The target was a putative pre-16S rRNA nuclease from the Parcubacteria group.

Target sequence: MAALKQNYLGVDWGEKRIGLALGFAETKMALPFKTVSSLGELLAVIKAEEIEVIVLGNPQKLSGERSDNRKWLLFYSALKEKVSLPLYLQDERLSSKAVDALIGSKKDKVGRDEMAAAFILQAFFDSE

Starting antibody Fv, numbered sequentially along each chain: VH: DVQLQESGPSLVKPSQTLSLTCSVTGDYDSYSVWSWIRKFPGNRLEYMGYVSGSGYTKYNPSLKSRISITRDTSKNQYYLDLNSVTTEDTATYYCANYHLIYWGQGTLVTVSA VL: DIVLTQSPATLSVTPGNSVSLSCRASQSVNFHLHWYQQKSHESPRLLIKAASILQSGIPSRFSGSGSGTDFTLSINSVETEDFGMYFCQQDNKFPPTFGGGTKLEIK

Modelled complex:
């Protein structure tokens, strides 16, 4: 029986930088991948990596302030319109301090944005 | 723009398999997952399931093992099979993209002896 | 499954007046709540996505608000083409589910 492979993309959205992580359904392991700077670049990665599931970080601790939520909501809405793929929100996010504690310094090979995306995707896998 | 069209028989006898085809045309490079939805008499809508580009499927548990959704990527066609139908499966059947933005026109299927 | 309860079941309105339609979820769906219009013999038409984002091509008299469990679709100055069924839909948890609908009819 051939195994069905689903490539997962974890997404940590920021206005200027979008952190990405890769994962597979078979391993349930999230790995930091790369950072892009626009929706257009994100769409290219989705196509190139044959992504079948997207896990997007939800900035719930910023809820209540309309301007912060609005930019994220516009991104989320544009992503739903452009991409016909399962799109899950991961409500739990690590703070910038938690990511910094794990990475230590910016000289490490793994960037902050990619690691945050990996934590988002890993939290999703762990909650399944 | 993406265009979807359902096709198949409008009448199916109880205990038989309901089989429908969704044909997809237009600009859909960014779409790889297609869904089936049905609307019962009385305006109740039910999401049935989807098939992904790799053939991964996910079905509404309410349909258990009666449902099968498959695809033929060379034809851009997506198929719904619903086994062992009863009169309670009488509904208008729609195909749509995953996020339910683009819908077919729907096809009424009546299950009757 | 997440149950979406819409109220009222039927809403009679004179064109030119404004209305609000309610959708309540049995558990939080965050912003994963969408609104559709369906007229007789037509497919559902997406109006509002993510609780508050107007879909391209939808008139600005439609707006959405709410988060979590309580959501509202508002139609400012109802026009004759607005009469029909309105459904809310969630995709926070699989399977996606729909509300039972609100019929908007002429008073």
């Amino acid at each position: 029986m051939a195994a069905l492979k689903q490539n997962y993309l974890g997404v940590d959205w920021g206005e200027k930088r979008i952190g990405l992580a890769l994962g597979f359904a078979e391993t349930k392991m999230a790995l930091p991948f790369k950072t892009v700077s626009s929706l257009g670049e994100l769409l290219a990665v989705i196509k190139a990596e044959e992504i079948e599931v997207i896990v997007l970080g939800n900035p719930q601790k910023l809820s209540g302030e309309r301007s912060d939520n609005r930019k994220w909501l516009l991104f989320y809405s544009a992503l739903k319109e452009k991409v016909s793929l399962p799109l899950y929100l991961q409500d739990e996010r690590l703070s910038s301090k938690a990511v910094d504690a794990l990475i230590g310094s910016k000289k490490d090979k793994v960037g902050r944005d990619e690691m945050a995306a990996a934590f988002i995707l890993q939290a999703f896998f762990d909650s399944e | 723009d993406v265009q979807l069209q359902e096709s198949g028989p409008s009448l199916v006898k109880p205990s038989q398999t309901l089989s429908l085809t969704c044909s997809v045309t237009g600009d859909y490079d960014s779409y790889s997952v297609w869904s089936w939805i049905r609307k019962f008499p009385g305006n109740r809508l039910e999401y049935m399931g989807y098939v992904s580009g790799s053939g991964y499927t996910k079905y509404n548990p309410s349909l258990k093992s009666r449902i099968s959704i498959t695809r033929d990527t060379s034809k851009n066609q997506y198929y719904l099979d619903l086994n062992s139908v009863t009169t309670e499966d009488t509904a208008t059947y729609y195909c749509a993209n995953y996020h339910l933005i683009y819908w077919g026109q729907g096809t009424l299927v009546t299950v009757s002896a | 499954d997440i149950v979406l309860t819409q109220s009222p079941a039927t809403l009679s309105v004179t064109p030119g007046n404004s209305v609000s339609l309610s959708c309540r979820a049995s558990q939080s769906v965050n912003f994963h709540l969408h609104w559709y219009q369906q007229k007789s013999h037509e497919s559902p038409r997406l109006l509002i996505k993510a609780a508050s984002i107007l879909q391209s091509g939808i008139p600005s008299r439609f707006s959405g608000s709410g988060s979590g469990t309580d959501f509202t679709l508002s139609i400012n100055s109802v026009e004759t083409e607005d009469f029909g069924m309105y459904f809310c839909q969630q995709d926070n948890k699989f399977p996606p589910t729909f509300g039972g609908g609100t019929k908007l009819e002429i008073k």

Every structure and binding effect described here was computed rather than measured.

## Design 1

Light-chain His32Val was predicted to give a better binder. Histidine had hydrogen-bonded to target Tyr76 and packed against Leu89, whereas valine only grazed both, so the contacts did not explain the gain. This became the reference.

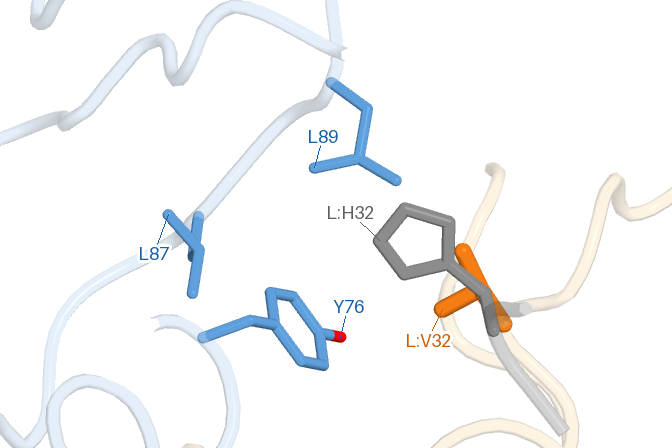
Light-chain His32Val, with the old side chain gray, the new one orange, and target Tyr76, Leu87 and Leu89 blue. The close-ups each come from a single predicted structure, whose polar contacts are dashed; some don't hold up in repeat predictions, and the text doesn't count them.

## Design 2

The heavy-chain Tyr98Lys variant's predicted affinity sank below the reference. Lysine kept the contacts with target Ser84, Leu85 and Pro86, but neighbouring heavy-chain His99 lost its hydrogen bond to target Lys80. An aromatic ring may suit this largely nonpolar patch better than a flexible, charged side chain.

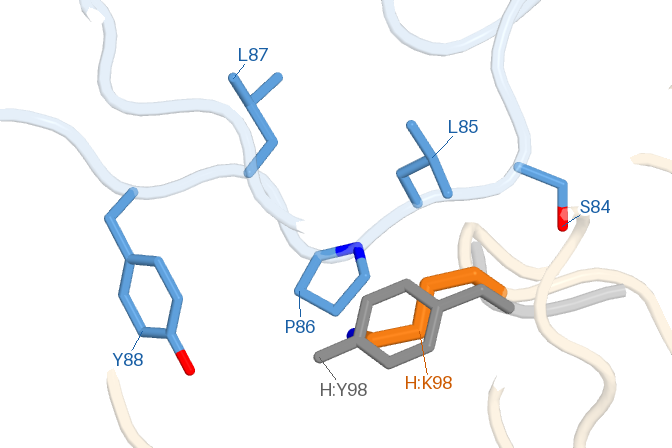
Heavy-chain Tyr98Lys beside target Ser84 through Tyr88.

## Design 3

The form combining heavy-chain Tyr56Phe and Tyr98Asp with light-chain Phe31Tyr performed far worse than the reference in the prediction. The original rings had covered three target patches, around Leu4, Pro86 and Trp72. No reliable pose emerged, and no single mutation could be blamed.

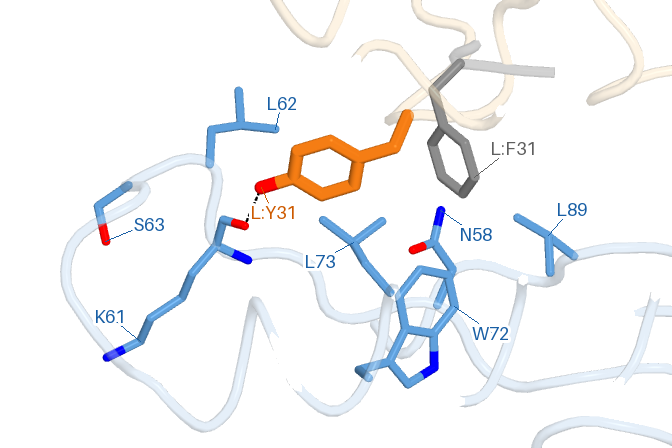
Light-chain Phe31Tyr near target Trp72, Leu73 and Leu89.

## Design 4

With heavy-chain Ser32Ala and light-chain Asn30Glu and Lys49Pro, modelled binding improved. Light-chain Glu30 gained a hydrogen bond to target Asn58, while the proline gave up lysine's hydrogen bond to target Ser77 and salt bridge to Glu81. The alanine remained peripheral. Credit could not be divided, and all three entered the reference.

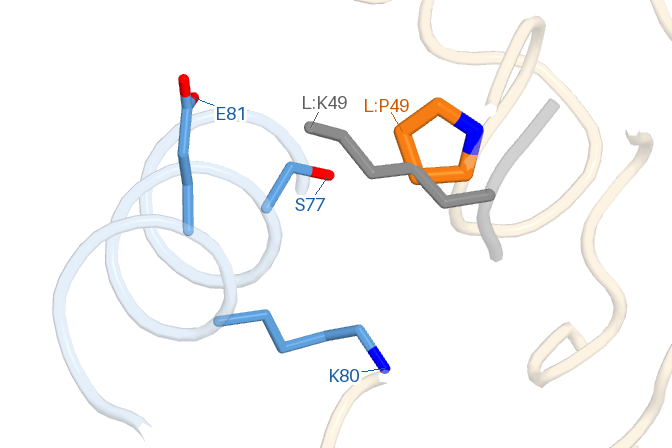
Light-chain Lys49Pro beside target Ser77, Lys80 and Glu81.

## Design 5

When heavy-chain Val33Ala and light-chain Val32Gln were applied, predicted binding went up. Alanine kept both backbone hydrogen bonds to target Ser84 but shed the packing against Leu85 and Pro86. Heavy-chain Tyr50 now met target Pro86, and heavy-chain Tyr31 met target Glu52.

Glutamine restored the contacts with target Tyr76 and Leu89. Histidine had made those too and trailed valine, so they alone seem an insufficient explanation. Both mutations were carried forward.

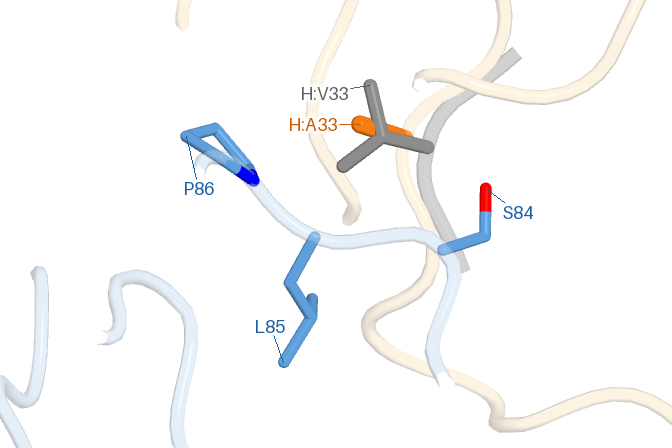
Heavy-chain Val33Ala beside target Ser84, Leu85 and Pro86.

## Design 6

With heavy-chain Tyr50Gln and Ile101Asn and light-chain Ala50Lys installed, the binder was predicted to be far inferior. The old residues had rested against target Pro86, the Lys80 and Glu81 pair, and Tyr76, respectively. Polar replacements may have spoiled that packing, but the complex was too uncertain to tell.

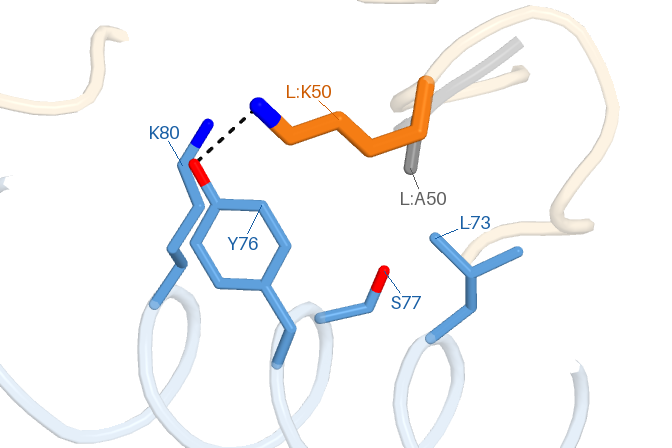
Light-chain Ala50Lys near target Tyr76, Ser77 and Lys80.

## Design 7

Heavy-chain Asn97Ser was computed to be roughly neutral. Asparagine had only brushed target Lys80 and Ser84, and serine brushed Ser84 alone. Heavy-chain His99 lost its hydrogen bond to the target Val83 backbone at no evident cost. The reference stood.

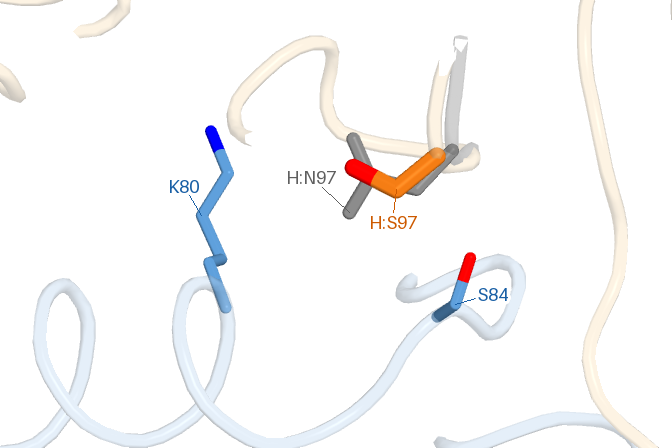
Heavy-chain Asn97Ser near target Lys80 and Ser84.

## Design 8

The heavy-chain Tyr31Asn variant's expected affinity stayed about level with the reference. Tyrosine had hydrogen-bonded to target Glu50 and lain against Glu50 and Glu52. Asparagine bonded to the target Ile51 backbone instead, perhaps an even trade. It was not kept.

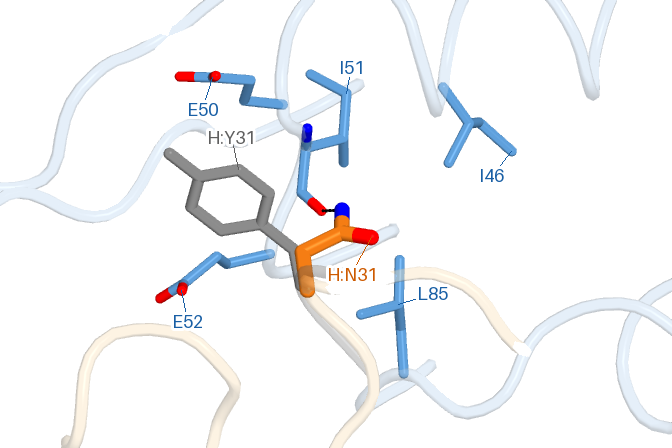
Heavy-chain Tyr31Asn beside target Glu50, Ile51 and Glu52.

## Design 9

The form carrying heavy-chain Ala33Ile and Ser52Ala was predicted to perform worse than the reference. Isoleucine reached target Leu85 and Pro86, but heavy-chain Tyr50 lost its hold on that proline. Removing the serine hydroxyl also cost a hydrogen bond to target Glu52. Either loss could have mattered.

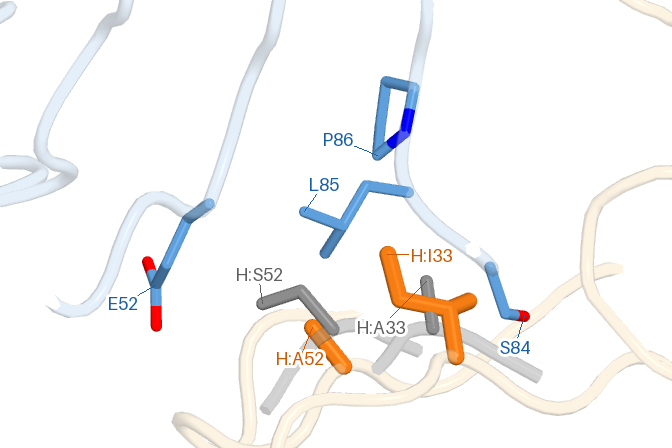
Heavy-chain Ala33Ile and Ser52Ala with target Glu52, Leu85 and Pro86.

## Design 10

With heavy-chain Tyr98Glu and light-chain Phe31Met and Asp91Gln, computed binding deteriorated sharply. Two packing rings disappeared, along with the charge that had paired with target Lys80. No dependable pose was available to show what replaced those contacts.

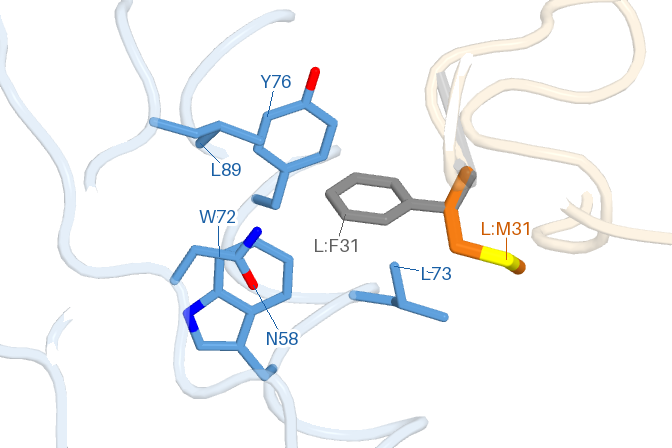
Light-chain Phe31Met laid onto the reference pose, near target Trp72, Leu73, Tyr76 and Leu89.

## Design 11

When heavy-chain Gly53Asp, Tyr56Phe and Tyr98Asn were applied, predicted binding went down. Aspartate found no stable partner, and phenylalanine preserved the packing against target Leu4 and Gln6. Asparagine only skimmed target Ser84 through Pro86, where tyrosine had packed. Backbone hydrogen bonds from heavy-chain Ala33 and Ser54 also went, and new contacts with target Ser84 apparently did not compensate.

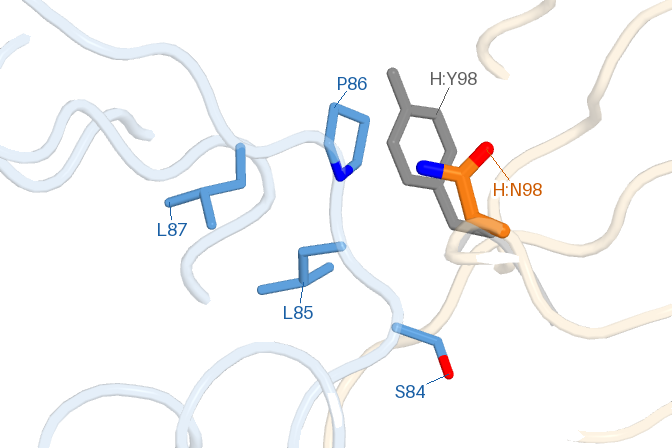
Heavy-chain Tyr98Asn beside target Ser84 through Leu87.

## Design 12

With heavy-chain Asp29Asn and light-chain Pro49Ala and Ser52Asn installed, the binder was modelled as roughly equivalent. All three sites had been marginal. Light-chain Asn52 and Gln55 gained hydrogen bonds to target Arg70 and Ser77, while heavy-chain His99 lost one to target Val83. The reference was unchanged.

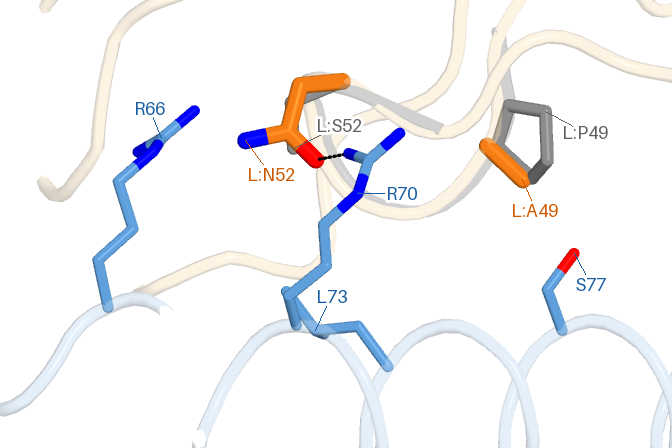
Light-chain Ser52Asn and Pro49Ala near target Arg70, Leu73 and Ser77.

## Design 13

Light-chain Pro49Leu with Ser52Pro was predicted to be about neutral. Leucine added packing against target Ser77 and Lys80, and the new proline, like serine, scarcely reached target Arg70 and Leu73. Neither mutation was retained.

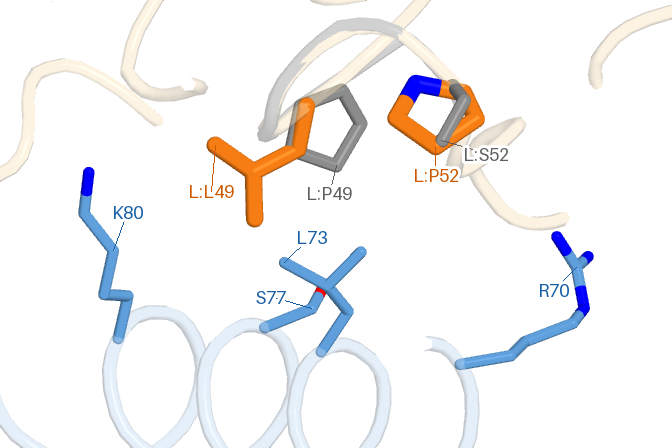
Light-chain Pro49Leu and Ser52Pro with target Arg70, Leu73, Ser77 and Lys80.

## Design 14

For heavy-chain Tyr50Glu and Tyr98Phe with light-chain Pro49Asp, predicted affinity stayed near the reference. Phenylalanine still covered target Leu85 and Pro86 and added Tyr88, but lost the bond to Ser84. Glutamate let go of target Pro86, while aspartate hydrogen-bonded to target Ser77 and formed a salt bridge with Lys80. Gains and losses, here and nearby, may have cancelled, and the reference stood.

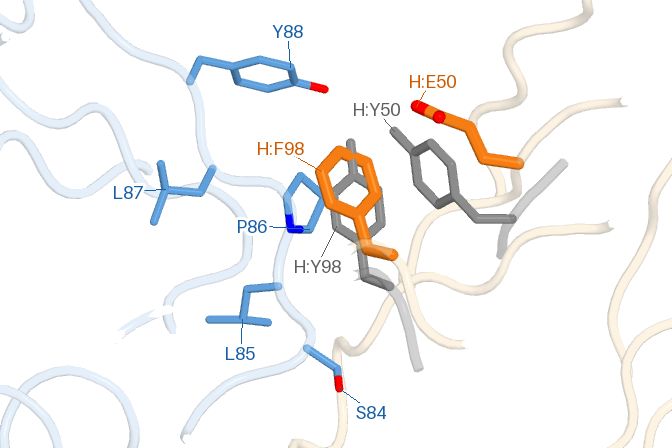
Heavy-chain Tyr98Phe and Tyr50Glu beside target Leu85, Pro86 and Tyr88.

## Design 15

The form with light-chain Phe31Arg and Ile53Gln was computed to perform worse than the reference. Phenylalanine had nestled among target Trp72, Leu73, Tyr76 and Leu89, whereas arginine reached only Leu62 and Leu73. Glutamine exchanged target Leu74 for Ser77, and heavy-chain Tyr31 lost its bond to target Glu50. The hydrophobic helix face probably preferred the nonpolar originals.

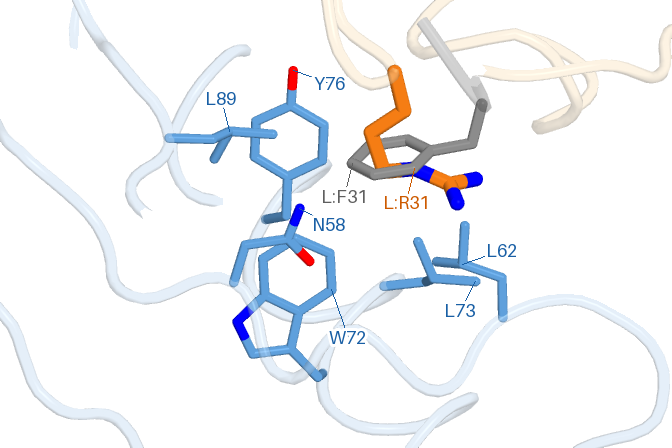
Light-chain Phe31Arg among target Leu62, Trp72, Leu73 and Tyr76.

## Design 16

With light-chain Ser52Thr and Ile53Ser, modelled binding deteriorated. Threonine remained peripheral, but the new serine seemed too small to replace isoleucine against target Leu73 and Leu74. Light-chain Gln32 also lost its hydrogen bond to target Tyr76.

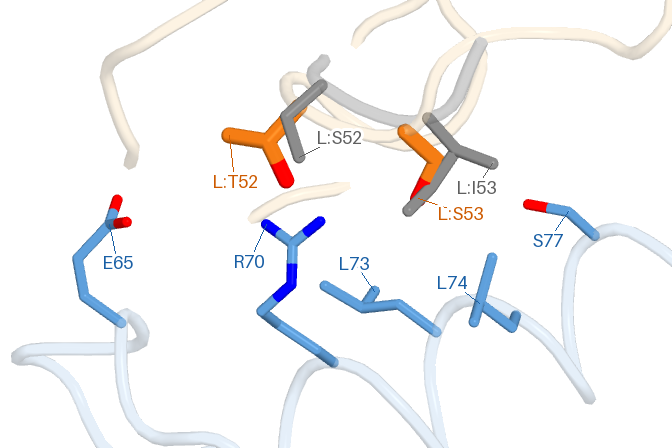
Light-chain Ile53Ser and Ser52Thr near target Leu73, Leu74 and Ser77.

## The resulting antibody

Design 5 was the best overall, predicted to bind far better than the start. It carried heavy-chain Ser32Ala and Val33Ala, and light-chain Asn30Glu, His32Gln and Lys49Pro.

Final sequence: VH: DVQLQESGPSLVKPSQTLSLTCSVTGDYDSYAAWSWIRKFPGNRLEYMGYVSGSGYTKYNPSLKSRISITRDTSKNQYYLDLNSVTTEDTATYYCANYHLIYWGQGTLVTVSA VL: DIVLTQSPATLSVTPGNSVSLSCRASQSVEFQLHWYQQKSHESPRLLIPAASILQSGIPSRFSGSGSGTDFTLSINSVETEDFGMYFCQQDNKFPPTFGGGTKLEIK

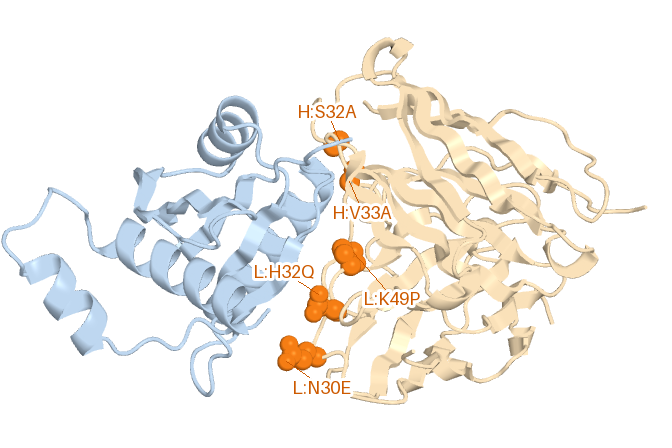
The final complex, with the target pale blue, the binder pale orange, and side chains that differ from the start as orange spheres.

## What this target wants

On the heavy chain, the predictions favored an aromatic residue at 98 against target Leu85 and Pro86. Heavy-chain 33 held target Ser84 through its backbone, so alanine sufficed. The preferred model also had heavy-chain Ser52 and Ser54 hydrogen-bonding to target Glu52, and heavy-chain His99 bonding to the target backbone at Val83 and Leu85.

On the light chain, they favored hydrophobic bulk at 31 and 53 around target Leu73, with a small Ala50 against target Tyr76 and an acidic Asp91 opposite target Lys80, though none of these was tested alone. At light-chain 32, valine beat histidine, and glutamine advanced only as part of a pair.

Light-chain 49 and heavy-chain 31 and 97 appeared tolerant, and extra contacts at the rim did not reliably help. The predictions chiefly disfavored designs that put charged or polar side chains in place of the packing residues at heavy-chain 98 and light-chain 31 and 53.